Fitting an antibody to a loop in a DUF4398 protein

A glutamate sits in a short loop between two helices of the target, a DUF4398 domain-containing protein. Our binder, an antibody Fv, meets that loop, the neighbouring helices and a stretch nearer the N-terminus. Every structure and outcome here is predicted by a model, and no binding has been measured.

Target sequence: MSIRWMMAAGLAALTLSGCASNDPAPLEQMRLTEQALEQAKAVGATDDVAELKLAQDKYAAAQIAMTAESYKKARLLAEQAELDARLAESKVLTQKSKDQLGELDKSLKRLRKQLGETD

Starting design: VH: QVHLVQSGAEVKKPGASVKVSCKASGYTFGLYGIHWVRQAPGQRLEWMGWIFYLGGVARYSQKFQDRVTITRDTSASTAYMELSSLRSEDTAVYYCALHILGPPGQRRIIWGQGTMVTVSS VL: DIVMTQSPDSLAVSLGERATINCKSSQNLINEENGKNALAWYQQKPGQPPKLLFYWASNRASGVPDRFSGSGSGTDFTLTISSLQAEDVAVYYCHQYGVESETFGGGTKVEIK

Here is the predicted structure of the unmutated complex.
Amino acid sequence: MSIRWMMAAGLAALTLSGCASNDPAPLEQMRLTEQALEQAKAVGATDDVAELKLAQDKYAAAQIAMTAESYKKARLLAEQAELDARLAESKVLTQKSKDQLGELDKSLKRLRKQLGETD
Amino acid sequence: QVHLVQSGAEVKKPGASVKVSCKASGYTFGLYGIHWVRQAPGQRLEWMGWIFYLGGVARYSQKFQDRVTITRDTSASTAYMELSSLRSEDTAVYYCALHILGPPGQRRIIWGQGTMVTVSS
Amino acid sequence: DIVMTQSPDSLAVSLGERATINCKSSQNLINEENGKNALAWYQQKPGQPPKLLFYWASNRASGVPDRFSGSGSGTDFTLTISSLQAEDVAVYYCHQYGVESETFGGGTKVEIK
């Protein structure tokens, strides 16, 4: 079952936050998001993982907002990108665990045949 | 304080590529954007693209995206712009500009000295 | 792209007189987050890179003399030199940074009459 993403809610929150503000540049959040993207890639996430693609797109949008000095928008996009990157990482790790369990199951079936046991 | 030094002038033939460097010196730690802007003789300034220094993917104007590549080397505090398939209309001065990100409401832009690229048949 | 239209293309002004440069954008430049206009003014002399004069339409950059002022809002912007000096002979550009791709005006050449 796929979890429906809250991308639209994030965009709606940005529009509702149209009040004038002087938020500081979200420097720490940009670093956290970059780290999350690197961690997802390090466990093997590629552009084929939808959440990694979404995270990369949102991080790019946050970078654009940084140059426009729209710092609230940049922070919100970077926060969303971090969450998507961490979900991408979790999805890859879950698939790796499933693959490892599958290989163990094959090994156990092979051992049972050697010992004369049924499947 | 911070200043940008660009690589020297280049003369190229049509169809070649050029790679211009832009080295930041002085105080630099990594929260800024590096923009590339060119100016053909007698023409307006023309934005080509930018890269966020700390990380991320370079972004390009639609006009140039098929021919321009913007990269950076954080260990050398240097950004690069490479323009391929040069034409005579690419003859221009190429500038890098550093947008220092900081407190809200204060905008700081530092320009390199420019690099003349001449494309002659 | 946001089209930036400057007028006039060139301007001859006597020393000590007022020079007025207009810039019109094809779209509103107000940043919805801070309420300011994402417009800059640059001065460029021959053989030199552009020099930032104003950002957010009216915020003076460091080292810019008091005779310069920036004003306007939305789509209409003005750079004014209240008393032209010899060193003010240059080409002046407006620049929008409200959206990607960023764009520049065509320039206004200011000369001494």

Numbering runs sequentially along each chain. That glutamate, target E69, starts out hydrogen-bonded to heavy-chain H99 and salt-bridged to heavy-chain R107. Each trial modifies the best design so far and is compared with it.

1. What do heavy-chain L31Y and light-chain E100W do together? Result: predicted affinity rises, and both are kept. W100 lies against target I64, as the glutamate did, and plausibly suits that hydrophobic side chain better. Y31 gives up the leucine's contact with target L27, while neighbouring Y32 gains contacts with target M66 and Y71. Neither substitution can be credited alone.

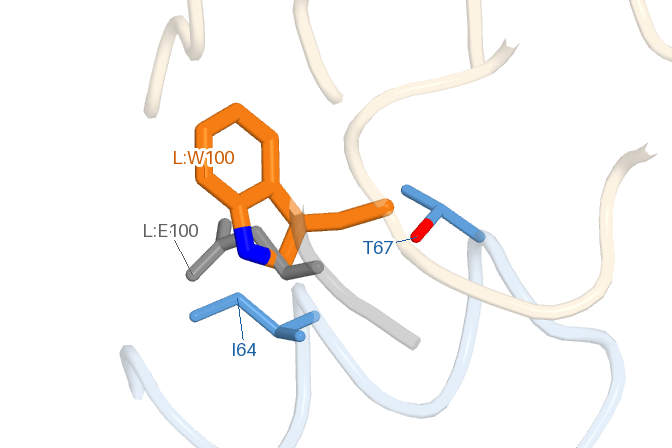
Light-chain E100W beside target I64 and T67, with the old side chain gray, the new one orange and target residues blue. Only one of the repeated predictions is pictured each time, with dashes for its possible hydrogen bonds; only those that persist from model to model count as bonds in the text.

2. How about heavy-chain Y32R and L101Y with light-chain E33Y? Result: a predicted loss. The binder shifts position. R32 loses the tyrosine's hold on target M66 and Y71, and Y101 moves from target A25 and L27 to T67. Light-chain Y33 reaches toward target I64 and L77, abandoning the glutamate's hydrogen bonds to the backbone of target Y71, K72 and K73.

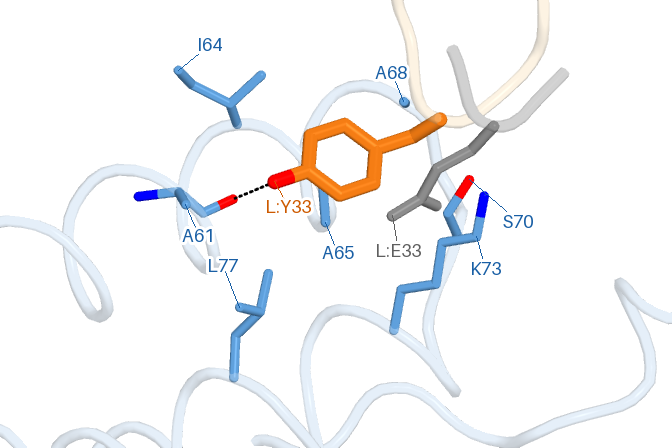
Light-chain E33Y near target I64, S70, K73 and L77, with the old binder laid onto the new pose.

3. And heavy-chain Y32R alone? Result: predicted affinity holds about level, so the tyrosine stays. The contacts with target M66 and Y71 again disappear, while heavy-chain Y31 settles against target L27. Y32 seems dispensable, which suggests the previous loss involved the other substitutions.

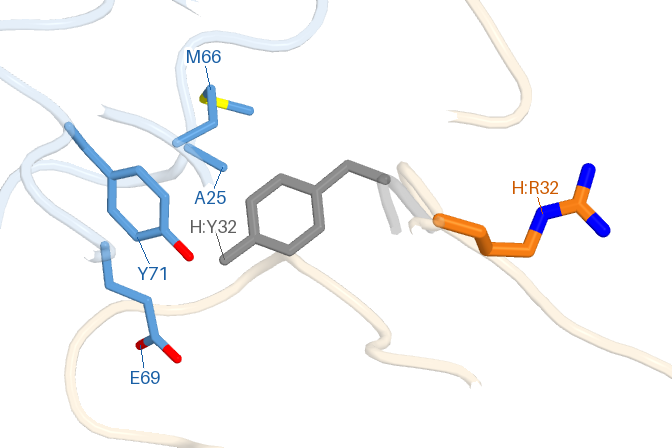
Heavy-chain Y32R with target A25, M66, E69 and Y71.

4. What comes of pairing heavy-chain G105T with light-chain E33Y? Result: the variant is a poorer predicted binder. G105 only grazed target N22, whereas E33 bonded to the backbone of target Y71 through K73. The model cannot place this variant reliably, so its contacts offer no explanation, though E33Y now features in both losses.

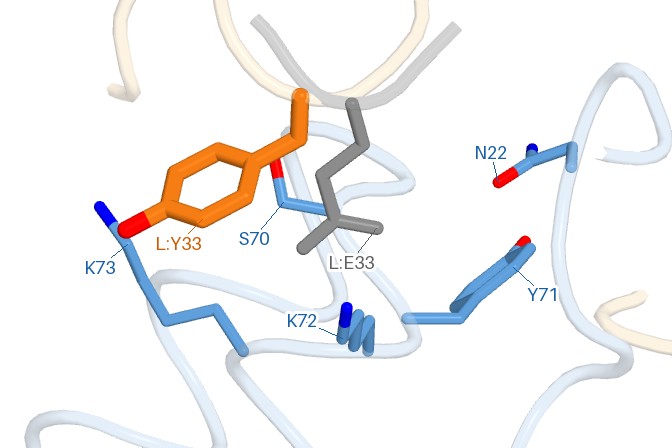
Light-chain E33Y near target S70, Y71, K72 and K73, with the variant laid onto the earlier design's pose.

5. What if heavy-chain L54F joins light-chain E33D and Y97R? Result: predicted affinity falls. F54 keeps target R31 but loses the leucine's contacts with L27 and M30. D33 touches target S70 and K73 without the former backbone hydrogen bonds. R97 adds a bond to the target T67 backbone, yet heavy-chain H99 loses its bond to target E69. Any of these could contribute.

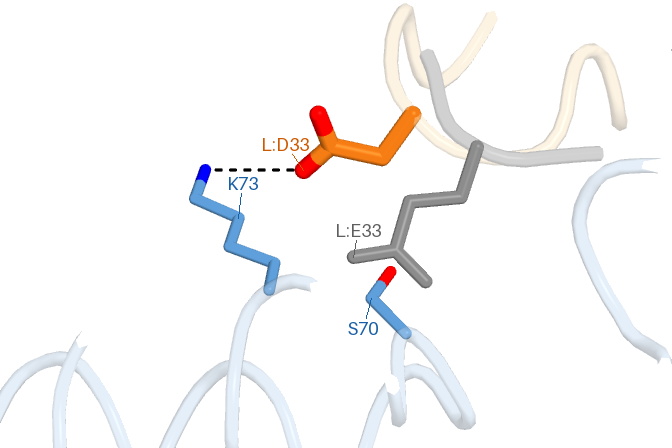
Light-chain E33D beside target S70 and K73, with the old binder laid onto the new pose.

6. How do light-chain N31R and E102Q fare? Result: they bring a predicted loss. N31 hydrogen-bonded to target S70 and the A68 backbone, but the long arginine merely brushes S70. Position 102 gives up only a faint contact with target T67, so the missing asparagine bonds are the likelier cause.

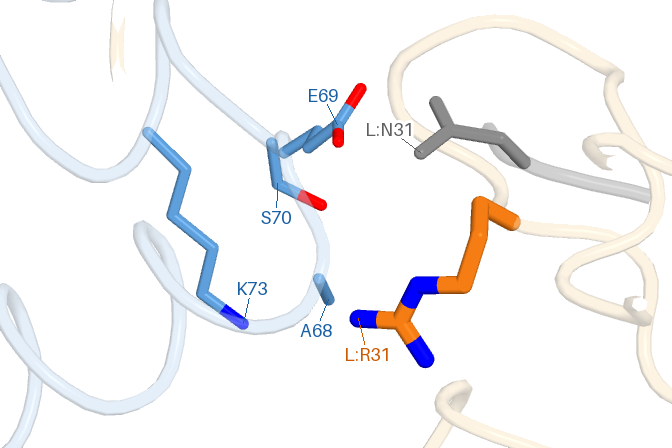
Light-chain N31R with target A68, E69, S70 and K73.

7. What does light-chain Y97F, which removes a hydroxyl, do? Result: predicted affinity falls. The tyrosine lightly touched target T67, A68 and E69, and the phenylalanine grazes only T67. Farther away, heavy-chain Y32 leaves target Y71 and heavy-chain L54 leaves target R31. The hydroxyl may help position the binder, but the local contacts do not explain the loss.

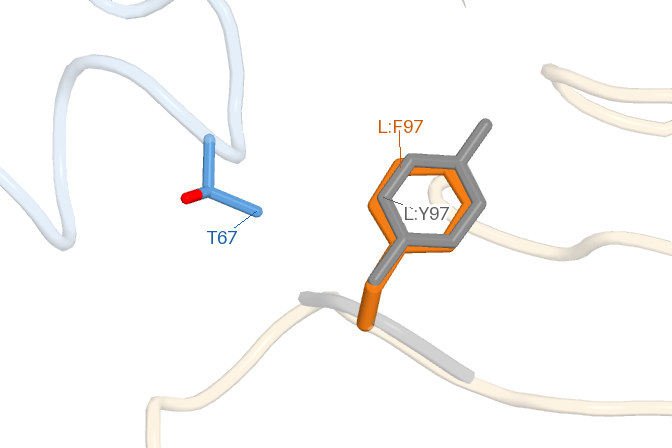
Light-chain Y97F near target T67, with the old binder laid onto the new pose.

8. What about light-chain E102T? Result: no appreciable change in predicted affinity, and the glutamate stays. Its marginal contact with target T67 vanishes at no evident cost. This supports N31R as the likelier problem in trial 6.

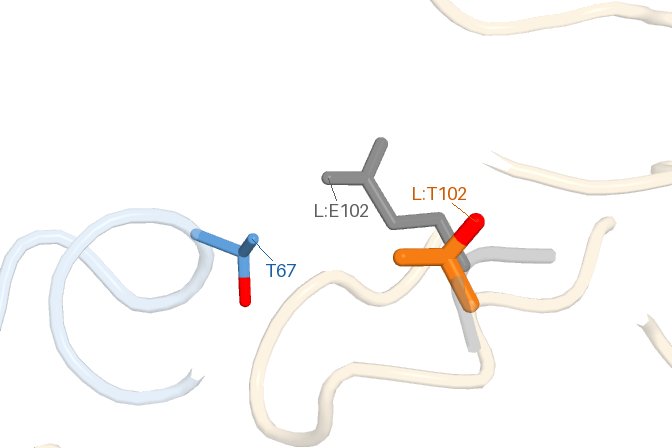
Light-chain E102T near target T67.

9. What happens with heavy-chain L101P? Result: this is a better predicted binder, and it becomes the best design so far. Proline rests on target A25 and L27 just as leucine did. Elsewhere on the heavy chain, Y31 gains target L27 and R31, H99 regains target T67, and Y32 releases target M66 and Y71. Proline restricts the backbone, so it may favor a CDR-H3 shape that fits the site.

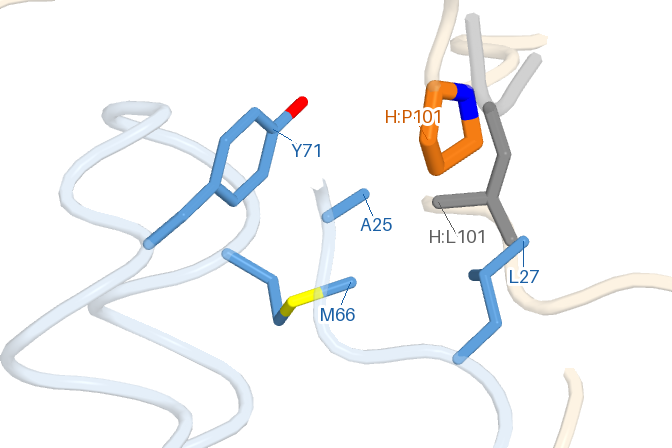
Heavy-chain L101P with target A25, L27, M66 and Y71, with the old binder laid onto the new pose.

10. Where do heavy-chain G33T and light-chain E33D and V99P take us? Result: a large predicted gain, with all three carried forward. Heavy-chain T33 packs against and hydrogen-bonds to target T67, and light-chain P99 meets target A68, both from positions that had no stable contact. Unlike in trial 5, light-chain D33 keeps the backbone bonds to target Y71 through K73, although it sits near the like charge of target D23. Light-chain N34 also gains backbone bonds at target S21 and E69, and K36 bonds to target N22. Compact side chains seem to fit this loop well, but their individual shares are unknown.

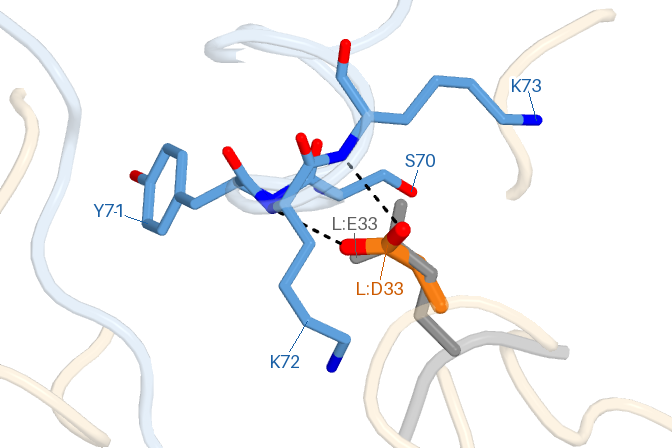
Light-chain E33D beside target S70, Y71, K72 and K73.

11. How does heavy-chain P104A combine with light-chain D33G and N34V? Result: predicted affinity drops. Proline covered target N22, D23 and P24, while alanine only skims N22. G33 loses all the aspartate's steady contacts, and V34 rests on target S70 without the asparagine's bonds to S21 and E69. Removing the charge near target D23 apparently cannot offset these losses.

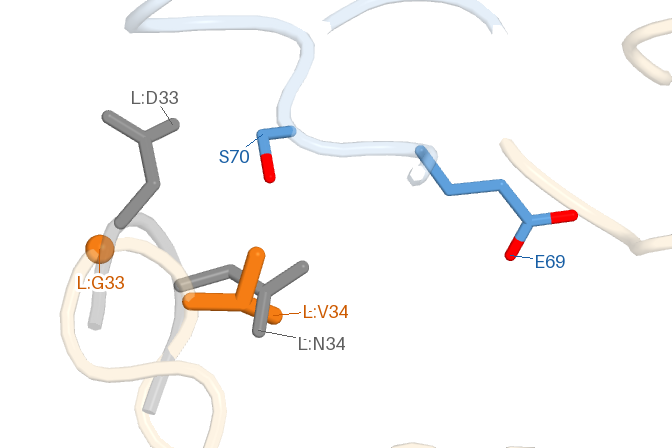
Light-chain D33G and N34V near target E69 and S70, with the old binder laid onto the new pose.

12. What is the effect of heavy-chain P101I and Q106R? Result: predicted affinity is essentially unchanged, and neither is kept. I101 trades target L27 for M66 and Y71, perhaps an even hydrophobic exchange. R106, like the glutamine, scarcely reaches target E69, so its positive charge yields no salt bridge.

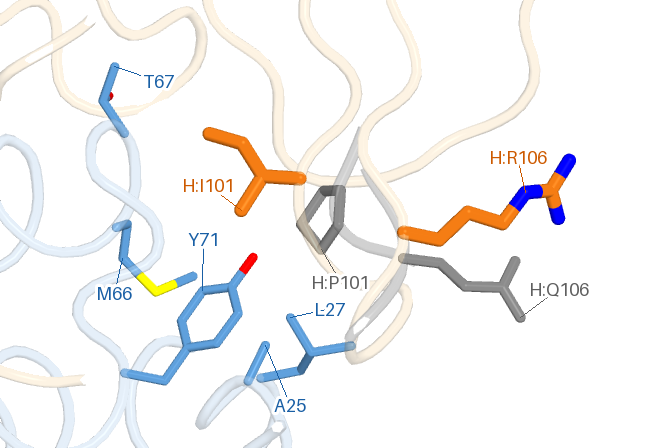
Heavy-chain P101I and Q106R with target A25, L27, M66, T67 and Y71.

13. What follows from heavy-chain V57P, P104G and R107G? Result: a far poorer predicted binder. The pose shifts, and all three positions lose steady contact. V57 packed against target A60 and Q63 and bonded to Q63 through its backbone, whereas proline has no amide hydrogen to donate. The glycines give up the contacts with target N22 through P24 and the salt bridge to E69, and may also loosen CDR-H3.

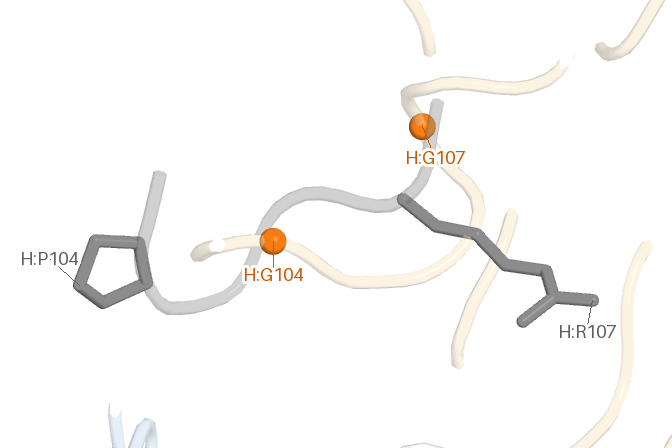
Heavy-chain P104G and R107G, with the old binder laid onto the new pose and no target residue close enough to draw.

14. What do heavy-chain F52W and H99K bring? Result: predicted affinity falls sharply. W52 adds hydrogen bonds to target T67 and the Q63 backbone but leaves M30. K99 forms a salt bridge with target E69. Meanwhile, heavy-chain T33 and V57 lose their bonds to target T67 and Q63, and R107 stops packing on E69. The bulkier ring and longer charged side chain may be displacing better-placed partners.

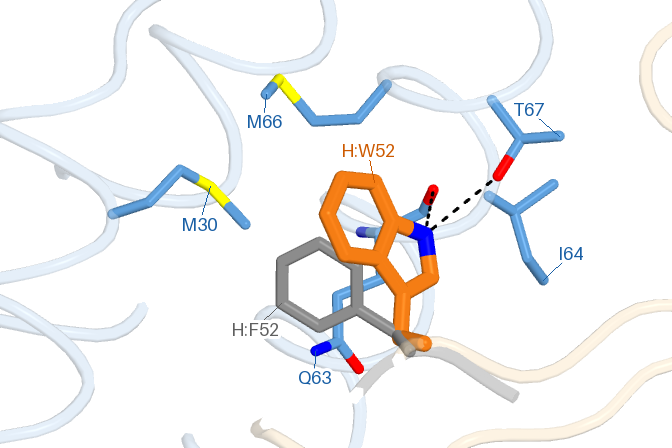
Heavy-chain F52W with target M30, Q63, I64, M66 and T67.

The best design overall comes from trial 10 and is a far better predicted binder than the start. It carries heavy-chain L31Y, G33T and L101P, and light-chain E33D, V99P and E100W.

Final design: VH: QVHLVQSGAEVKKPGASVKVSCKASGYTFGYYTIHWVRQAPGQRLEWMGWIFYLGGVARYSQKFQDRVTITRDTSASTAYMELSSLRSEDTAVYYCALHIPGPPGQRRIIWGQGTMVTVSS VL: DIVMTQSPDSLAVSLGERATINCKSSQNLINEDNGKNALAWYQQKPGQPPKLLFYWASNRASGVPDRFSGSGSGTDFTLTISSLQAEDVAVYYCHQYGPWSETFGGGTKVEIK

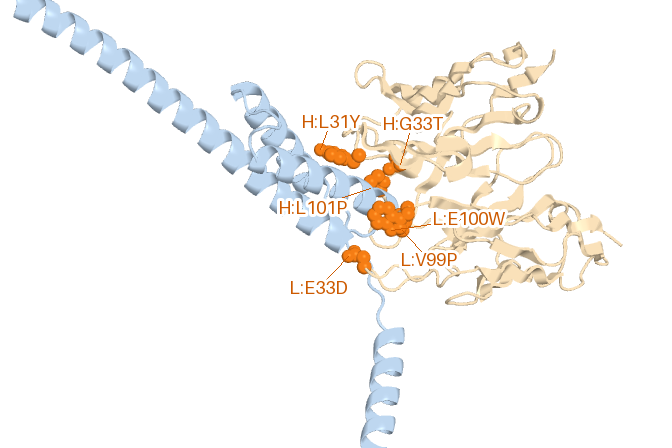
The final complex, with the target pale blue, the binder pale orange and side chains that differ from the start shown as orange spheres.

What does this target want? The predictions favor a close, largely polar fit around target T67 through K73. On the heavy chain, that means a small hydroxyl-bearing residue at 33 for target T67, with H99 and R107 meeting target E69. On the light chain, it means asparagines at 31 and 34, an acidic residue at 33 for the target backbone, a compact proline at 99 and tyrosine retained at 97.

Around that core, the predictions favor aromatic and nonpolar heavy-chain residues: Y31 and P101 at target L27, F52 at M30 and M66, V57 at Q63, and P104 along N22 through P24. Heavy-chain 32 and light-chain 102 appear more tolerant.

They disfavor tyrosine at light-chain 33, arginine at light-chain 31, trimming contact residues to glycine or alanine, and the W52 and K99 pair on the heavy chain. All of these were tried in combinations, so the blame on any one substitution remains uncertain.